Mutating a minibinder against a SnoaL-like protein

The target was a SnoaL-like protein from Actinomycetes: MGNSAPADIPDLDLFCNAWGDALTSRSTDAVLELTSPDITWDDTVFWPSVVHGHDELRRYMDTVWKTMPDYEYYEVGRFFGPSGDRAVVLWGQRGSGTAAATAGATFDFQGCDVFLRFEEGKLAHYQAAYEITDMARQLGLLPPRGDQLGVQYLRSLTHQQA

The starting design was an 86-residue helical minibinder: MESLKELLEKLIKAAQNGSDPREIIRILLELLKQIHGNPEKRAELLKLIDEAMFNDDENPAAVFEVAILVKAFFKDDFFEEWVKEQ

A model of the two together, with the target as the first chain:
């Protein structure tokens, strides 16, 4: 059983408060302060690969803030594992599109931050879970739900009426 | 005919230029068709996106949005049905 030692685990309520403050302030340094130097950061729902360590995490976080400068994070709820060594935050995130294709679009969607492991009071393993298509639709990159169903939509894009 | 890199660059440019979302998805589908059933090409695409994220000092918003689209389709059952028809 690879549980974190008691000294490794922070007060989870205080950690979740600080986590929300760090994201709401869009502060890379605040996120790094909450994370272990050997952090495993899995946001592969969106990001091309798992992020490892503070150097890569800084690049990841700086890119996020640059791309979404009006990003806002809000907490919907928090849940702790029965052993007191893991947590899940159900969040909402909102912001605006900043490329020409998404100009004028905003997003406000929900997902989860999963805190899988802590080391010396800092987050050592992070995993995100959410529906990336919610964000894509809100940004106008995909058609709204109910506009056209699944494979029929793809067919309409690749073939003309015979 | 077009390489993964060429298609990805075309897709990023379309997003940068504010092209019709239908045209953006058309380019995306050609790119995804090339990686379908091909884990080596899938890994190559992800590496190309990673490299594009950090290509210069300018705002990478278009690359960010392309990554969103690619990931939205990685587990899409409708894409799987469509590709069988090609």
């Amino acid at each position: 059983m690879g549980n974190s030692a008691p000294a490794d685990i922070p007060d989870l309520d205080l950690f979740c408060n600080a986590w929300g403050d760090a994201l709401t302030s869009r502060s890379t340094d605040a996120v790094l302060e909450l994370t272990s130097p050997d952090i495993t950061w899995d946001d592969t729902v969106f990001w091309p690969s798992v992020v490892h360590g503070h150097d890569e995490l800084r690049r990841y976080m700086d890119t996020v803030w640059k791309t979404m400068p009006d990003y806002e994070y809000y907490e919907v709820g928090r849940f702790f594992g029965p052993s007191g060594d893991r947590a899940v935050v159900l969040w909402g995130q909102r912001g605006s599109g900043t490329a020409a294709a998404t100009a004028g679009a905003t997003f406000d969607f929900q997902g989860c931050d999963v805190f899988l492991r802590f080391e010396e009071g800092k987050l050592a393993h992070y995993q995100a879970a959410y529906e990336i298509t919610d964000m894509a639709r809100q940004l106008g990159l995909l058609p709204p739900r109910g506009d056209q169903l699944g494979v029929q939509y793809l067919r309409s894009l690749t073939h003309q009426q015979a | 005919m077009e390489s993964l890199k060429e298609l990805l660059e075309k897709l990023i440019k379309a997003a940068q230029n504010g092209s019709d979302p239908r045209e953006i998805i058309r380019i995306l589908l050609e790119l995804l068709k090339q990686i379908h059933g091909n884990p080596e090409k899938r890994a190559e695409l992800l590496k190309l996106i990673d490299e594009a994220m950090f290509n210069d000092d300018e705002n990478p918003a278009a690359v960010f949005e392309v990554a969103i689209l690619v990931k939205a389709f990685f587990k899409d059952d409708f894409f799987e049905e469509w590709v069988k028809e090609q």

All structures and binding effects described here were predicted by computer, not measured in a laboratory.

Binder helix 4 lay at the center of the interface, with F64, I68, L69 and F73 against a hydrophobic surface that included target F46, M68, I132, L141 and L142. Helix 3 covered target W47 and P48, helices 2 and 5 met the target helix carrying L154 and L157, and helix 1 reached target A101. This design served as the first lead.

Design 1 carried the binder mutations R26V/L29M/E65N/A72H. R26 had hydrogen-bonded to the backbone of target L157, and E65 to target T102. L29 had rested on target L154, while A72 had grazed target I132 and T133. The target was predicted to be bound worse than by the current lead. No reliable pose emerged, so the loss of those hydrogen bonds was only one possible cause.

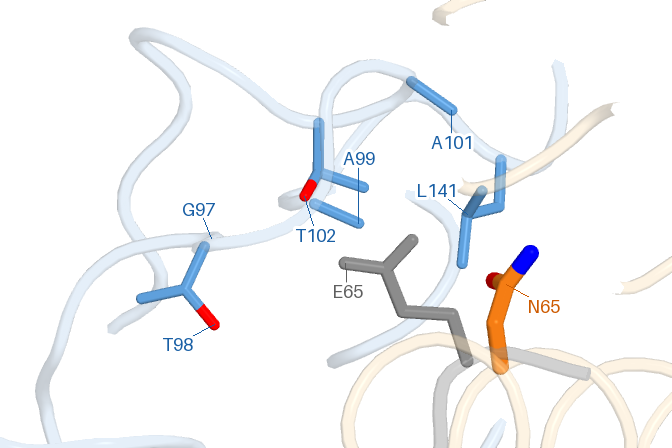
E65N laid onto the earlier pose, with the old side chain gray, the new one orange, and target residues including A99, T102 and L141 blue. The close-ups each come from a single predicted structure, whose polar contacts are dashed; the text goes by what most predictions agree on, which may be fewer bonds.

Design 2 combined L29K/K71L/A72M. L29 had touched target L154, A72 had sat near target I132, and K71 had hydrogen-bonded to the backbone of target T44 and W47. The computed change in binding was a decrease. The binder's placement was uncertain, but a charge beside a leucine, lost hydrogen bonds or crowding could each have contributed.

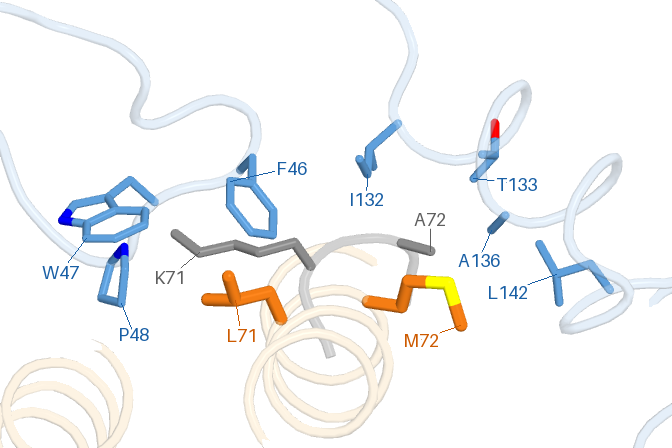
K71L and A72M with target F46, W47, I132 and T133.

Design 3 made a single mutation, L69F, at a leucine nestled against target L141 and L142. The variant's modelled grip loosened. No dependable structure showed why, though the larger, rigid ring may have fitted poorly in a space that suited leucine.

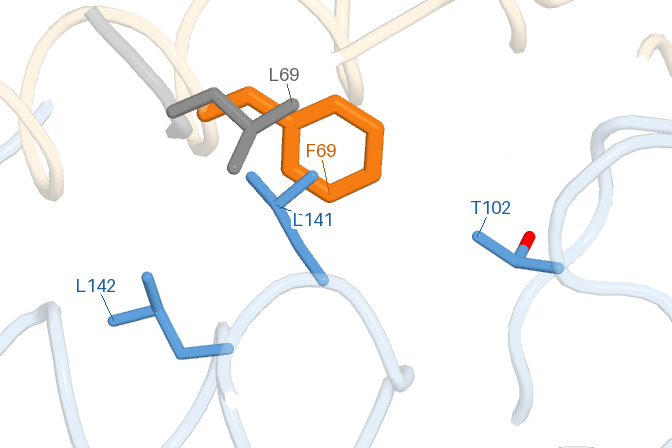
L69F with target T102, L141 and L142.

Design 4 introduced G18N/L29I/N59E. G18 had skimmed target A100 and A101, L29 had met target L154, and N59 had made no lasting contact. Predicted binding held steady, and the lead was kept. All three new residues behaved much like the old ones, with isoleucine apparently an adequate substitute for leucine. Elsewhere, binder D50 gained a hydrogen bond to target S49, while binder E65 lost its bond to target T102.

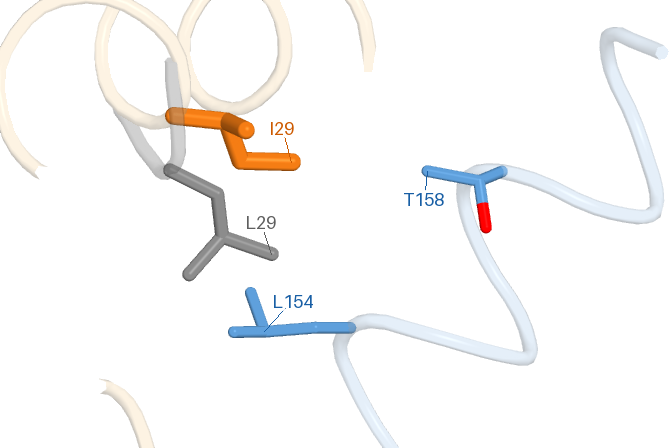
L29I with target L154 and T158.

Design 5 tested I68R, where isoleucine had sat among target F46, I132, M135 and A136. As a result, predicted affinity was lost. The complex could not be modelled with confidence; the likely difficulty was burying a long, charged side chain among nonpolar neighbors.

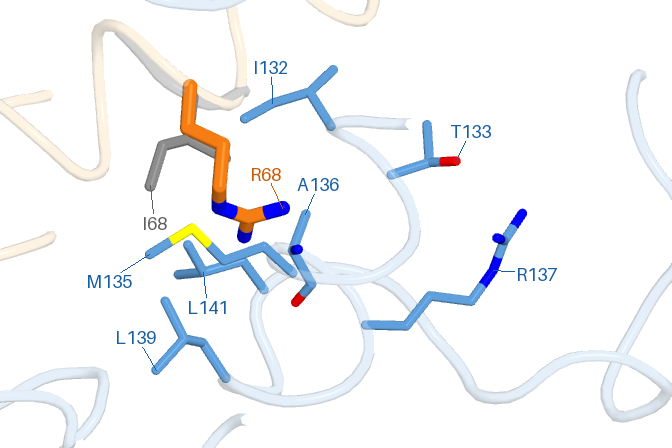
I68R laid onto the earlier pose, with target I132, M135, A136 and R137.

Design 6 carried F54Y/F64A/E65Q. F54 had touched target W47 and R59, F64 had lain against target F46, T67 and M68, and E65 had bonded to target T102. The target was expected to be held less well than by the current lead. The pose was unresolved. Removing the central F64 ring plausibly left a cavity, although that mutation was never tested alone.

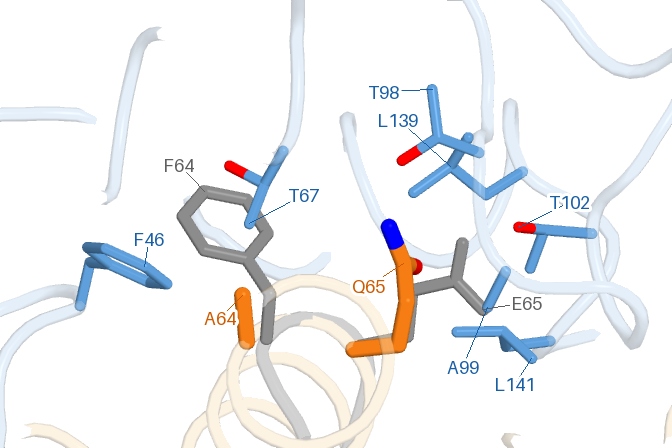
E65Q and F64A with target F46, T67, A99 and T102.

Design 7 combined Q16Y/I25F/M53L/E81Y. Q16 had brushed target A100, I25 had contacted target L157, M53 had covered target F46 and W47, and E81 had met target V151. The predicted effect was a drop in binding. Three new aromatic rings may have been hard to accommodate, but there was no trustworthy pose to confirm this.

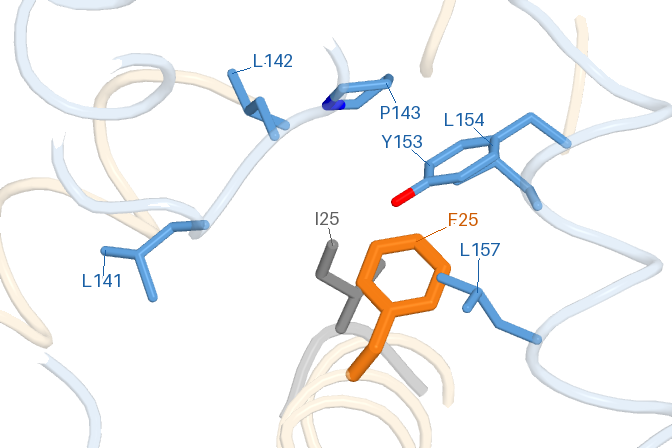
I25F with target P143, Y153 and L157.

Design 8 introduced R22E/F54E/F73H/F79V. R22 had hydrogen-bonded to target S156, and F54 had leaned on target W47 and R59. F73 had contacted target L142 and L154, the latter also grazed by binder F79. The computed hold on the target weakened, and no clear arrangement was found. Reversing a charge and replacing three phenylalanines probably disturbed both polar and hydrophobic contacts.

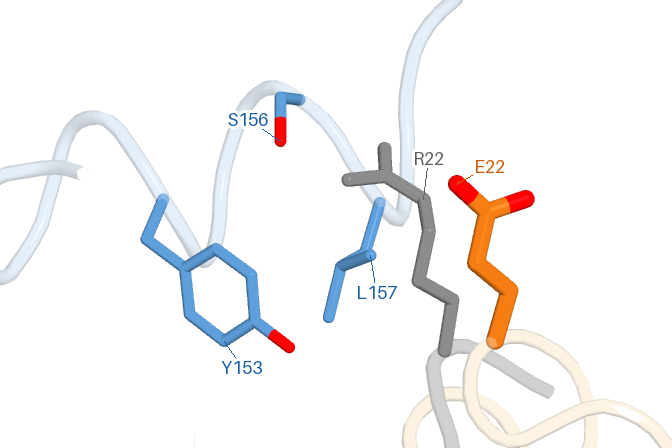
R22E laid onto the earlier pose, with target Y153, S156 and L157.

Design 9 tested I25V/L46N/A72S. I25 had rested on target L157 and L46 on target P48, with A72 just reaching target I132 and T133. With these mutations, predicted binding declined. The new contacts could not be established, but each replacement was smaller or more polar, which may have eroded hydrophobic packing.

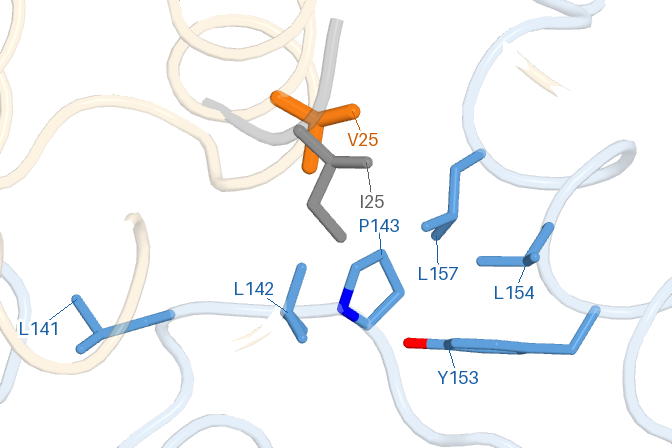
I25V with target P143, Y153 and L157.

Design 10 carried A67L/K71E/E81P. A67 had touched target F46, K71 had bonded to the backbone of target T44 and W47, and E81 had met target V151. Predicted affinity was neither gained nor lost, so the starting design remained the lead. Binder L67 extended to target W47 and P48, and P81 kept the old contact, while E71 lost the lysine's hydrogen bonds. Added packing may have offset that loss.

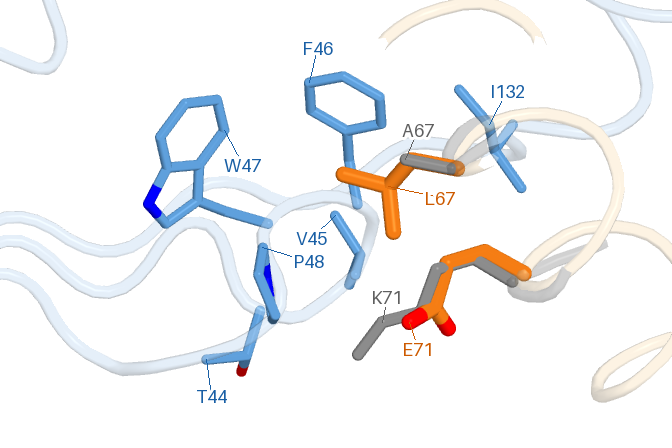
K71E and A67L with target T44, F46, W47 and P48.

Design 11 made the mutation A15I in helix 1, where alanine had formed a backbone-to-backbone hydrogen bond with target A101. The target was predicted to be bound far better, and this design became the current lead. Isoleucine kept the bond and also packed against target A101. The larger nonpolar side chain probably buried more surface and may have shielded the bond from water.

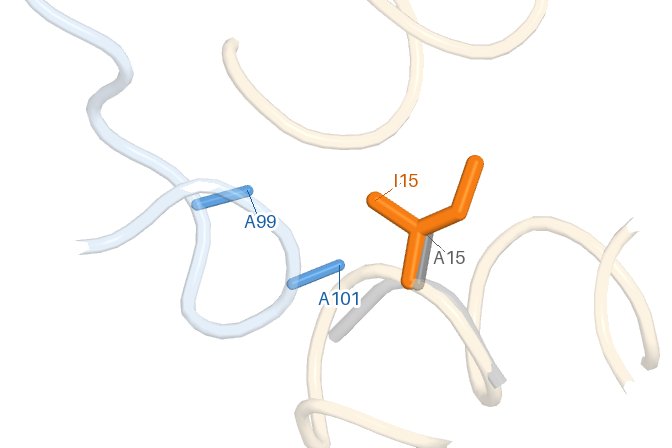
A15I with target A99 and A101.

Design 12 added M53L/P60L/A67T to that lead. M53 had contacted target F46 and W47, P60 target K66 and T67, and A67 target F46. The computed change in binding was an increase, and all three mutations were carried forward. Binder L53 now lay on target W47 and P48, L60 additionally reached target T63, and the new threonine stayed on target F46. Binder D50 also gained a salt bridge to target R59, although binder F54 left target W47. A closer fit along the target helix bearing R59 and T63 may have helped, but no single mutation could be credited.

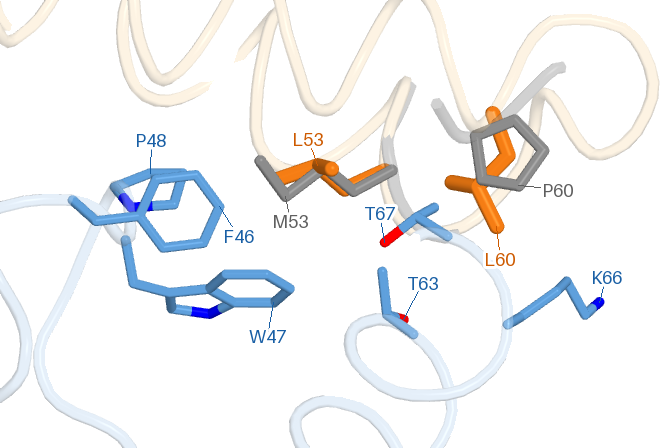
M53L and P60L with target W47, P48, T63 and K66.

Design 13 tested A61N, at an alanine that had touched target T98 and A99. The modelled grip neither tightened nor loosened, and the lead was unchanged. Asparagine hydrogen-bonded to the backbone of target T98 but no longer packed against target A99, perhaps an even trade.

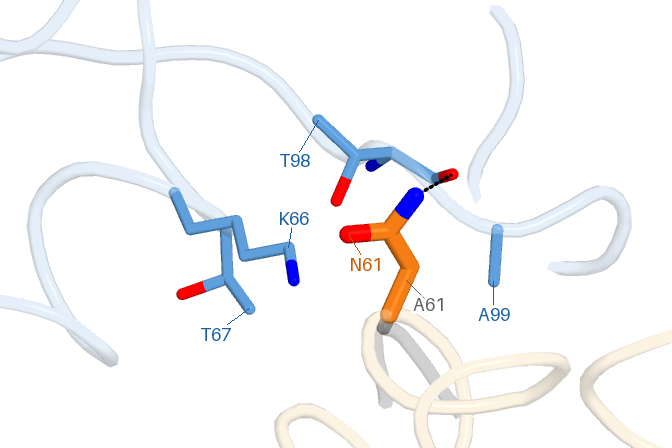
A61N with target T98 and A99.

Design 14 combined Q16A/I25H/R26S/A61N. Q16 had grazed target A100, I25 had lain against target Y153 and L157, R26 had bonded to the backbone of target L157, and A61 had touched target T98 and A99. Predicted binding improved, making this the current lead. Binder H25 hydrogen-bonded to target Y153 and the backbone of target L141, and packed against target P143 and Y153. In the binder, N61 again bonded to target T98, A16 and S26 made only glancing contact, and D76 gained a salt bridge to target R145. Since A61N alone had been neutral, the histidine's mix of packing and hydrogen bonding was a plausible contributor, though it was not isolated.

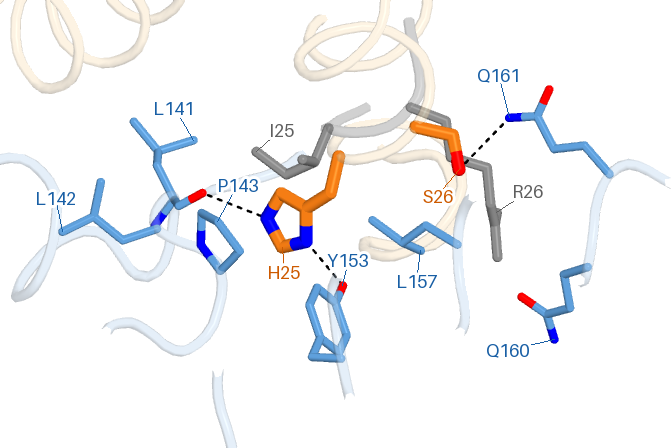
I25H and R26S with target L141, P143, Y153 and L157.

Design 15 introduced I24Y/L60V/D76R. I24 had skimmed target A101, L60 had contacted target T63, K66 and T67, and D76 had paired with target R145. There was no clear gain or loss of predicted affinity, so the lead stood. Binder Y24 settled against target A101, V60 lost target T63, and R76 gave up the salt bridge and approached the like-charged target R137. The tyrosine contact and a new salt bridge from binder D57 to target K66 may have compensated.

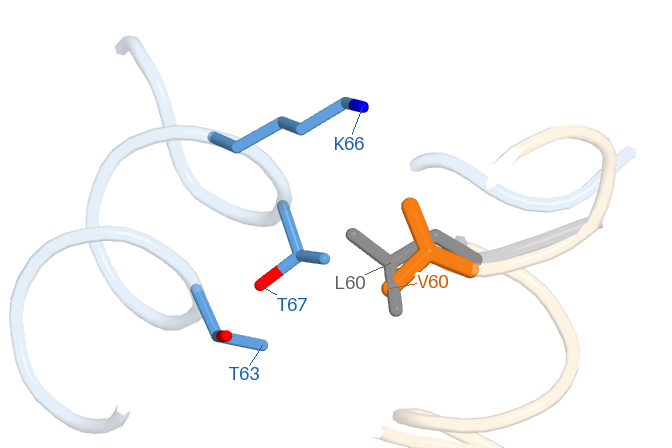
L60V with target T63, K66 and T67.

The best overall was design 14, which carried A15I/Q16A/I25H/R26S/M53L/P60L/A61N/A67T and had a confidently modelled interface. It was predicted to bind far better than the starting design.

Its sequence was: MESLKELLEKLIKAIANGSDPREIHSILLELLKQIHGNPEKRAELLKLIDEALFNDDENLNAVFEVTILVKAFFKDDFFEEWVKEQ

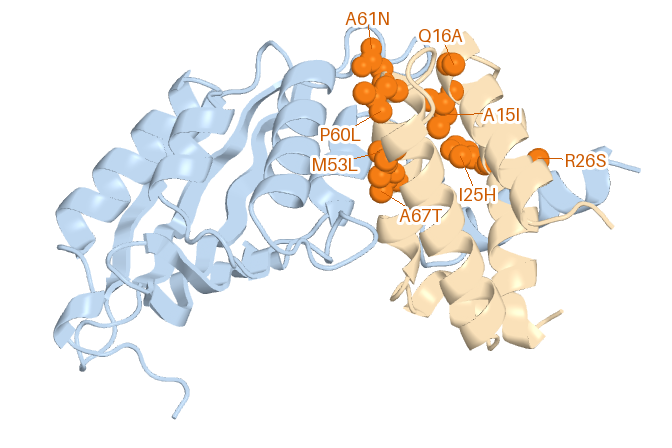
The final complex, with the target pale blue, the binder pale orange, and side chains that differ from the start as orange spheres.

Against this target, the predictions favored a hydrophobic center on binder helix 4, with F64 and I68 around target F46, and L69 and F73 along target L141 to P143. Binder L46 and L53 covered target P48, while binder F78 and W82 met target V151 and L154. The clearest single gain came from isoleucine at binder position 15, which added nonpolar packing beside a backbone hydrogen bond. Leucines at binder positions 53 and 60 and histidine at 25 were favored too, but only as parts of combinations.

Around that center, the favored design offered polar partners: binder R22, E65 and K71 made hydrogen bonds, and binder D50 and D76 paired with target R59 and R145. The bonds of binder K71 and D76 could be given up without clear cost when other contacts were gained. The predictions argued directly against arginine at binder position 68 and phenylalanine at 69 and, less certainly, against shrinking or adding polarity to binder L46, F64 and F73.